# Substitutions in a minibinder against Arabidopsis CENTRORADIALIS-like protein

Target, Protein CENTRORADIALIS-like from Arabidopsis thaliana: MARISSDPLMVGRVIGDVVDNCLQAVKMTVTYNSDKQVYNGHELFPSVVTYKPKVEVHGGDMRSFFTLVMTDPDVPGPSDPYLREHLHWIVTDIPGTTDVSFGKEIIGYEMPRPNIGIHRFVYLLFKQTRRGSVVSVPSYRDQFNTREFAHENDLGLPVAAVFFNCQRETAARRR

Starting binder: GEERARRQEQHLRRLFKRLLNAFYDWLEEAESPDGTRAAIARFKAALQRAYGAFTAYLPKVDSPDMERLFALFQRLLASLQ

In silico complex, binder last:
């Protein structure tokens, strides 16, 4: 029963390694440095992703609230990711139609610093049941479990996702 | 210059964020008689401050980010009708 999928979240194994599925019910855009929009599977240099991006939620209404999670499932490296996942950012209570700057930052943005191989850096957007409903926050970034976090906070499946690839800057530039 | 414009844009974003939070607090506290008066007062103060700042900045809007912020502000105002 094998299927050929054109869904980049399936091809990139974000569905599978991080979450069970994505509802794709809301459009989310992630833009670094005002002009570098994240597209699934595209590579960005660490120098491009040093500072937190603009993350816009194009959906819901101003009375719906969203949680953003950024995570790296490929730690310490993609061949043997025994420390999966490393948590990079959590922002809660983002009103629909707005952006992350209007949410509550629970875990601060930590720039990608991949050392071994090419890592996926995954952005996930979850719809909250209500404002303030995310109460179970992680105490550490290592061995973070996105599925478990979503379950503990009744977030369900993500309503949007996008990922980029990133490797050590010297390897990426090559010349 | 551009640094001054950036600081003004950040200021407007902070004012709108405070306005939104006051709006949400008001909606949630409307279920409590005693909390409603304080919530309305905080919302009114935040709205007066934001309205003044946004109208003063309106002639200077020249970026997509600020256009979106003004649209959000106007959408919030319309929802109060």
């Amino acid at each position: 029963m094998a299927r050929i999928s054109s869904d980049p979240l399936m091809v990139g194994r974000v569905i599978g390694d991080v979450v069970d599925n994505c509802l794709q019910a809301v459009k989310m855009t992630v833009t670094y440095n005002s002009d570098k929009q994240v597209y699934n599977g595209h590579e960005l240099f660490p120098s491009v992703v040093t500072y937190k991006p603009k993350v816009e939620v194009h959906g819901g209404d101003m009375r719906s609230f969203f949680t953003l999670v950024m995570t790296d499932p490929d730690v310490p490296g993609p061949s043997d990711p025994y420390l999966r996942e490393h948590l990079h950012w959590i922002v809660t209570d983002i009103p629909g139609t707005t952006d992350v700057s209007f949410g509550k930052e629970i875990i601060g943005y930590e720039m990608p610093r991949p050392n071994i191989g090419i890592h996926r850096f995954v952005y996930l957007l979850f719809k909250q049941t209500r404002r303030g409903s995310v109460v179970s926050v992680p105490s550490y970034r290592d061995q973070f479990n996105t599925r478990e976090f979503a379950h503990e906070n009744d977030l369900g499946l993500p309503v949007a996702a996008v990922f980029f690839n990133c490797q050590r800057e010297t390897a990426a530039r090559r010349r | 210059g551009e640094e001054r414009a950036r600081r003004q844009e950040q200021h407007l974003r902070r004012l709108f964020k405070r306005l939104l939070n006051a709006f949400y607090d008001w909606l949630e506290e409307a279920e409590s008689p005693d909390g409603t008066r304080a919530a309305i007062a905080r919302f009114k103060a935040a709205l007066q401050r934001a309205y003044g700042a946004f109208t003063a900045y309106l002639p200077k809007v020249d970026s997509p980010d600020m256009e979106r912020l003004f649209a959000l502000f106007q959408r919030l105002l319309a929802s109060l009708q």

All structures and binding outcomes here were predicted, and none was measured experimentally.

## L69->M/L72->K

The predicted binding outlook for L69->M/L72->K was negative. In binder helix 3, M69 leaned more fully against target F102, while K72 traded leucine's contact with target T98 for a backbone hydrogen bond to T97. Binder F16 and L20 both lost touch with F102, which may have outweighed those gains. The starting binder remained the parent sequence.

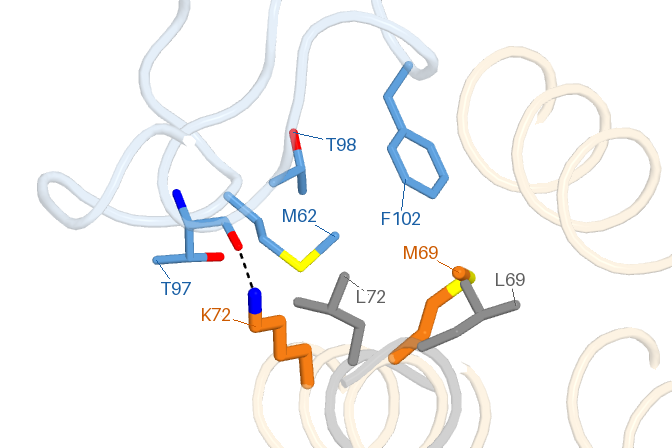
L69->M/L72->K beside target M62, T97, T98 and F102, with old side chains gray, new ones orange and target residues blue. These views use one predicted model apiece and draw its polar contacts as dashes; only those that persist from model to model count as bonds in the text.

## E28->K/L72->G

Next to the parent sequence, E28->K/L72->G was predicted to bind far worse. Reversing the charge at position 28 in helix 1 removed a salt bridge to target R131. Glycine gave up the T98 contact and tends to destabilize helices, so either substitution could have hurt.

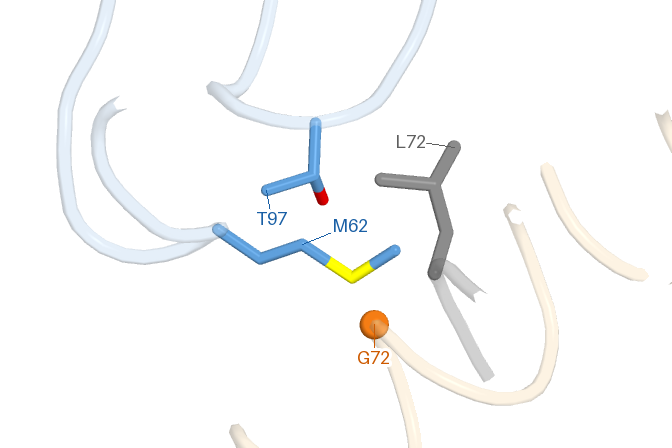
L72->G near target M62 and T97, with the old binder overlaid on the new pose.

## N21->H/D25->N

When N21->H/D25->N was introduced, predicted binding weakened greatly. In helix 1, N21 had hydrogen-bonded to target R131 and D25 had formed a salt bridge with it. H21 only grazed the arginine, and N25 kept a hydrogen bond without the charge. Salt bridges from helix 3 to target K54 and E56 also disappeared.

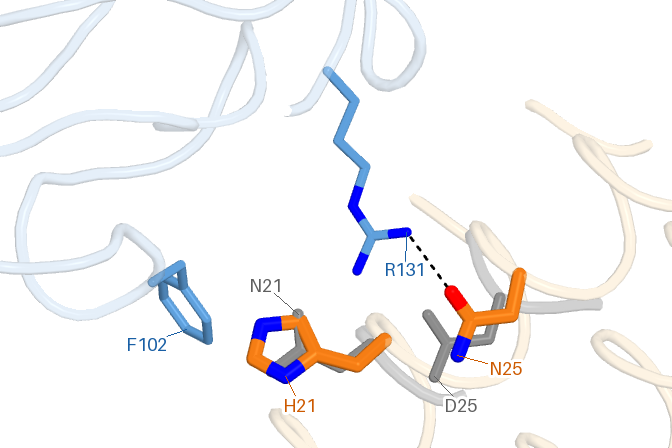
N21->H/D25->N beside target F102 and R131.

## L27->F/L69->Y

With L27->F/L69->Y, the design became a weaker binder in the prediction. F27 in helix 1 lost leucine's contact with target R63, although binder L76 and L80 now reached that residue. Y69 settled against target F102 while binder F16 lost it, suggesting that a larger residue at 69 competed with its neighbor.

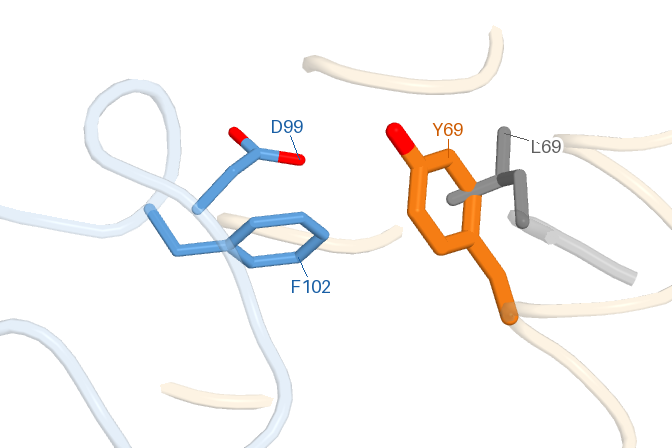
L69->Y beside target D99 and F102.

## K17->Y/R75->W

The computed outlook for K17->Y/R75->W was strongly negative. K17 in helix 1 had lain against target F102 and hydrogen-bonded to the backbone of S101 and G103, an arrangement tyrosine would struggle to copy. R75 in helix 3 had rested on target M62. The mutant could not be placed reliably, so its contacts were unknown.

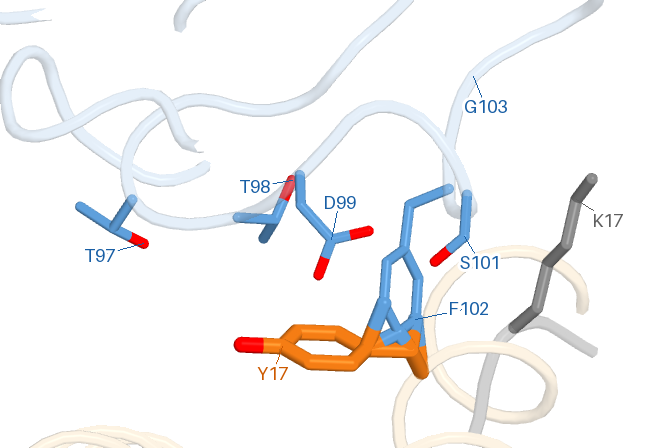
K17->Y with target T97, D99, S101, F102 and G103.

## S32->D/L72->E

Compared with the parent sequence, S32->D/L72->E was predicted to bind better. Loop position 32 stayed clear of the target. E72 lay against target M62 and T97 instead of T98, and binder L69 and F73 gained contacts with target F102 and M62, respectively. This closer fit of helix 3 may have offset losses that included binder R68's salt bridge to target E56. The mutant became the parent sequence.

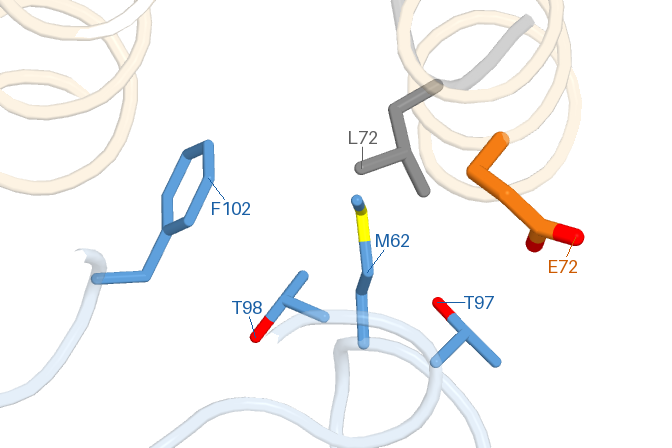
L72->E beside target M62, T97, T98 and F102.

## K44->F/L58->F

Introducing K44->F/L58->F left predicted binding essentially unchanged. Neither helix 2 position engaged the target before or after. Binder F16 and Y24 gained contact with target M62 while binder L76 lost it, and the pair was not carried forward.

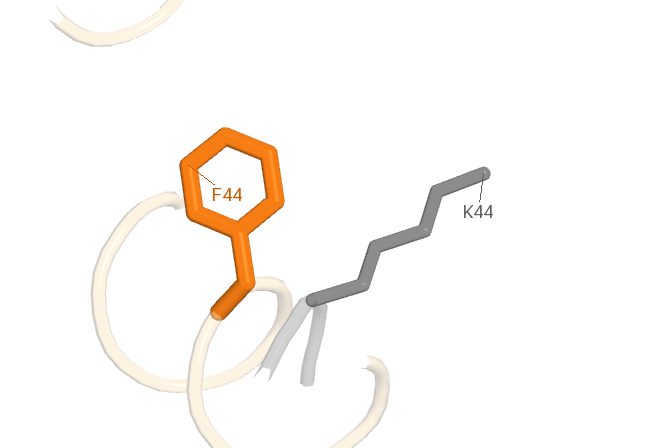
K44->F, with the old binder overlaid on the new pose and no target residue close enough to draw.

## L20->F/L69->W

Once L20->F/L69->W was introduced, the design was expected to be a much weaker binder. F20 in helix 1 added target M62 to its contacts with P95 and F102. W69 reached beyond F102 to M62, T98 and the T97 backbone. However, binder F73 and L76 lost M62, so the larger rings may have crowded out existing packing.

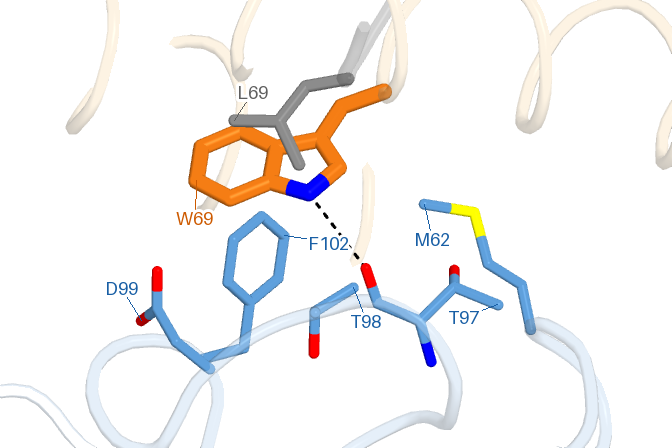
L69->W among target M62, T97, T98, D99 and F102.

## L20->E/E72->L

For L20->E/E72->L, the modelled outlook was very poor, and no dependable binding arrangement emerged. L20 had sat against target P95 and F102, a nonpolar setting where burying a charge would probably be costly. The return to leucine at 72 also removed the glutamate that had touched target M62 and T97.

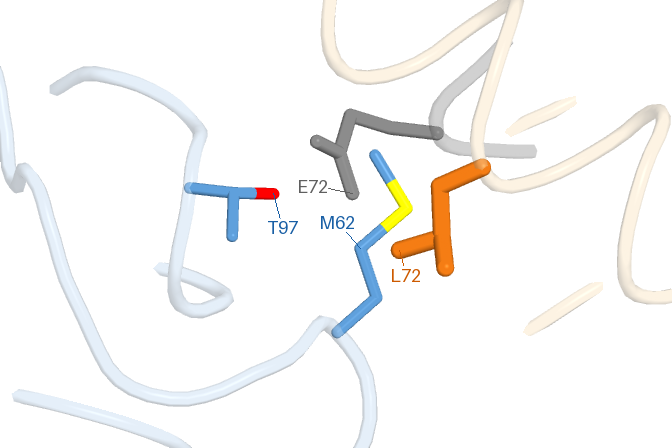
E72->L near target M62 and T97, with the mutant overlaid on the earlier pose.

## D25->H/L80->W

Against the parent sequence, D25->H/L80->W was predicted to bind much worse. W80 in helix 3 touched target R63, as leucine had. H25 lost the salt bridge to target R131, and binder N21 lost its hydrogen bond there too. As with D25->N, removing the acid was a plausible cause, though not an isolated one.

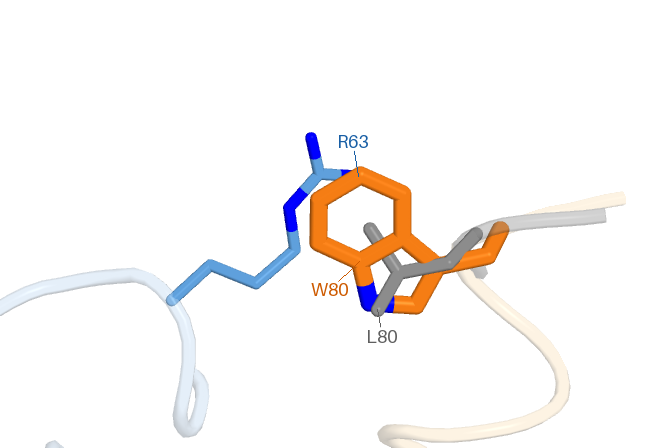
L80->W beside target R63.

## F16->Y/E28->M

When F16->Y/E28->M was introduced, computed binding fell sharply. Tyrosine added a hydroxyl to a helix 1 ring that had rested on target F102, and methionine could not replace E28's salt bridge to target R131. The mutant's placement was too uncertain to show which mattered.

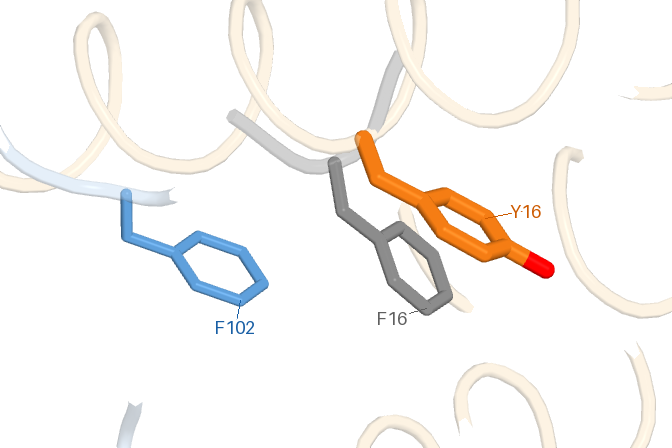
F16->Y beside target F102.

## K44->F/L47->F

With K44->F/L47->F, the design became a tighter binder in the prediction. Neither helix 2 position touched the target, but binder F16 and Y24 gained contact with target M62. K44->F/L58->F had done the same, except that this time binder L76 kept its hold on M62. F47 may have helped indirectly through the binder's own packing, although it was never added alone. This mutant became the parent sequence.

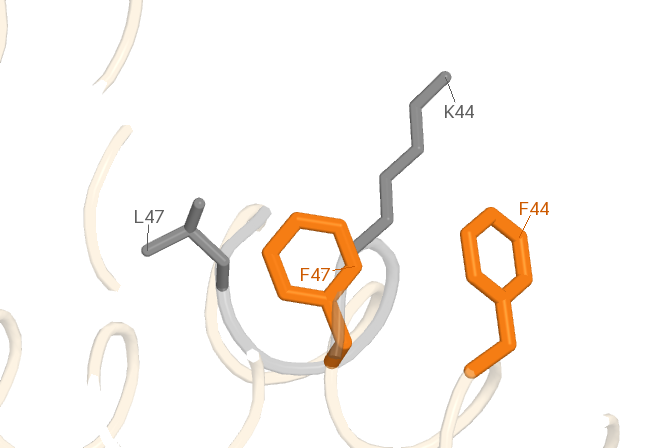
K44->F/L47->F, with the old binder overlaid on the new pose and no target residue close enough to draw.

## D65->I/R68->K

The predicted outlook for D65->I/R68->K was strongly unfavorable. In helix 3, K68 preserved arginine's hydrogen bond to the target T97 backbone. I65 lost the salt bridge to target K54, which perhaps mattered more than relieving repulsion from target E56 and D99. Binder Y24 and M66 also lost contact with target M62 and F102, respectively.

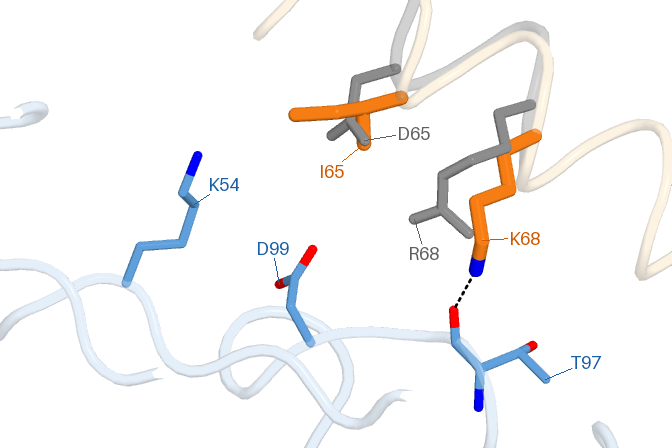
D65->I/R68->K near target K54, T97 and D99.

## E31->R/E72->L

Relative to the parent sequence, E31->R/E72->L was predicted to bind far worse. R31 in helix 1 removed a salt bridge to target R63 and matched that residue's positive charge. L72 shifted contact from target M62 and T97 to T98 and F102. Binder R68 regained its salt bridge to target E56, but binder K17 lost its hydrogen bond to target G103.

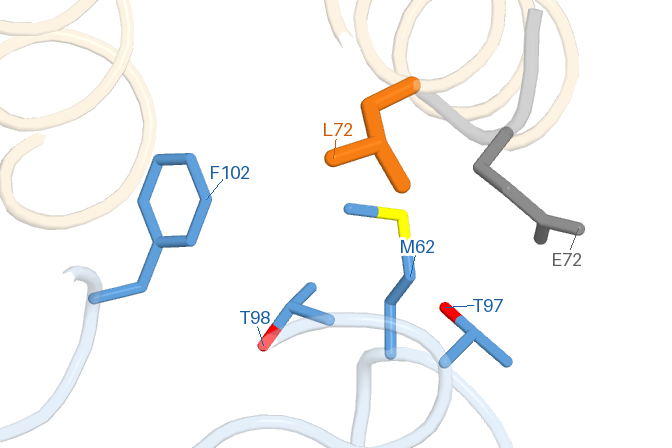
E72->L among target M62, T97, T98 and F102, with the old binder overlaid on the new pose.

## E31->L/E72->D

Introducing E31->L/E72->D made little difference to predicted binding. L31 also gave up the R63 salt bridge, while D72 stayed against target M62 and hydrogen-bonded to T97. This suggested that the bridge was dispensable, and that the previous mutant had suffered from arginine at 31, leucine at 72, or both. The parent sequence was kept.

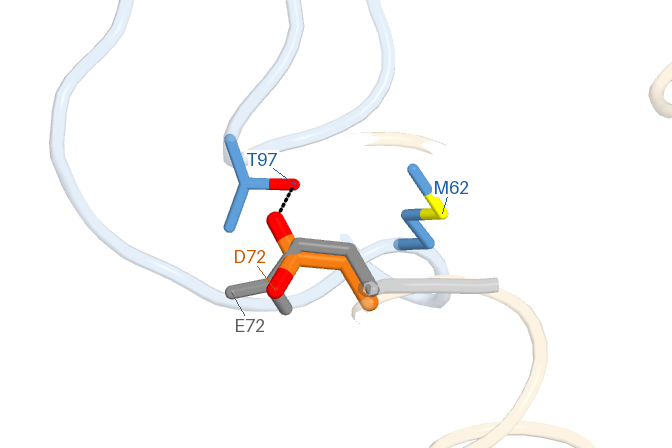
E72->D beside target M62 and T97.

## F47->L/D65->E

Once F47->L/D65->E was introduced, the design was expected to be a far weaker binder. E65 kept the salt bridge to target K54 and position 47 stayed off the interface, so their own contacts did not explain the drop. Elsewhere, binder M66 lost target F102 and binder L69 lost target M62. Either the smaller residue at 47 or the longer acid might have shifted helix 3.

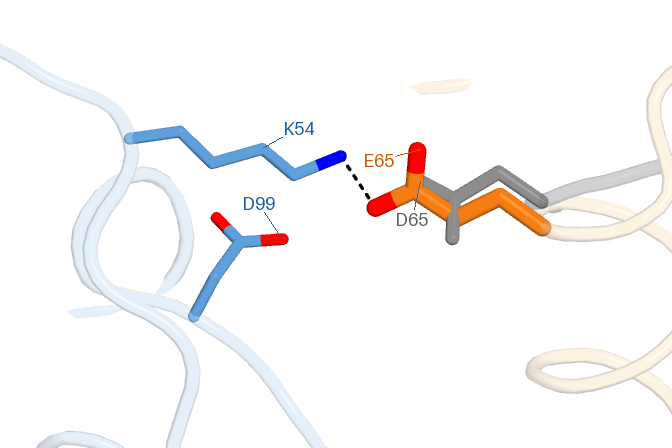
D65->E near target K54 and D99.

## The final design and the target's preferences

The best design carried S32->D/K44->F/L47->F/L72->E and was predicted to bind far better than the starting binder, with a confidently modelled interface.

Final binder: GEERARRQEQHLRRLFKRLLNAFYDWLEEAEDPDGTRAAIARFFAAFQRAYGAFTAYLPKVDSPDMERLFAEFQRLLASLQ

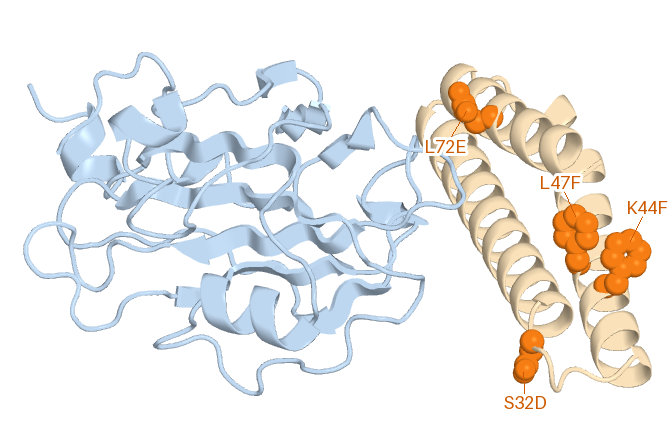
The final complex, with the target pale blue, the binder pale orange and the substituted side chains as orange spheres.

Because substitutions came in pairs, preferences at single positions remained inferences. The predictions favored nonpolar side chains around target M62 and F102, supplied by binder F16, L20, Y24, M66, L69, F73 and L76. Around that patch, they favored binder K17 for hydrogen bonds to the target backbone, and N21 with the acids D25 and E28 facing target R131. They also favored aspartate at binder position 65 opposite target K54, and glutamate or aspartate at 72 beside target M62 and T97. Away from the interface, F47 in the company of F44 appeared to help.

The predictions argued against removing the acids facing R131, putting a charge at binder position 20, or enlarging L69, even when the larger side chain made new contacts of its own.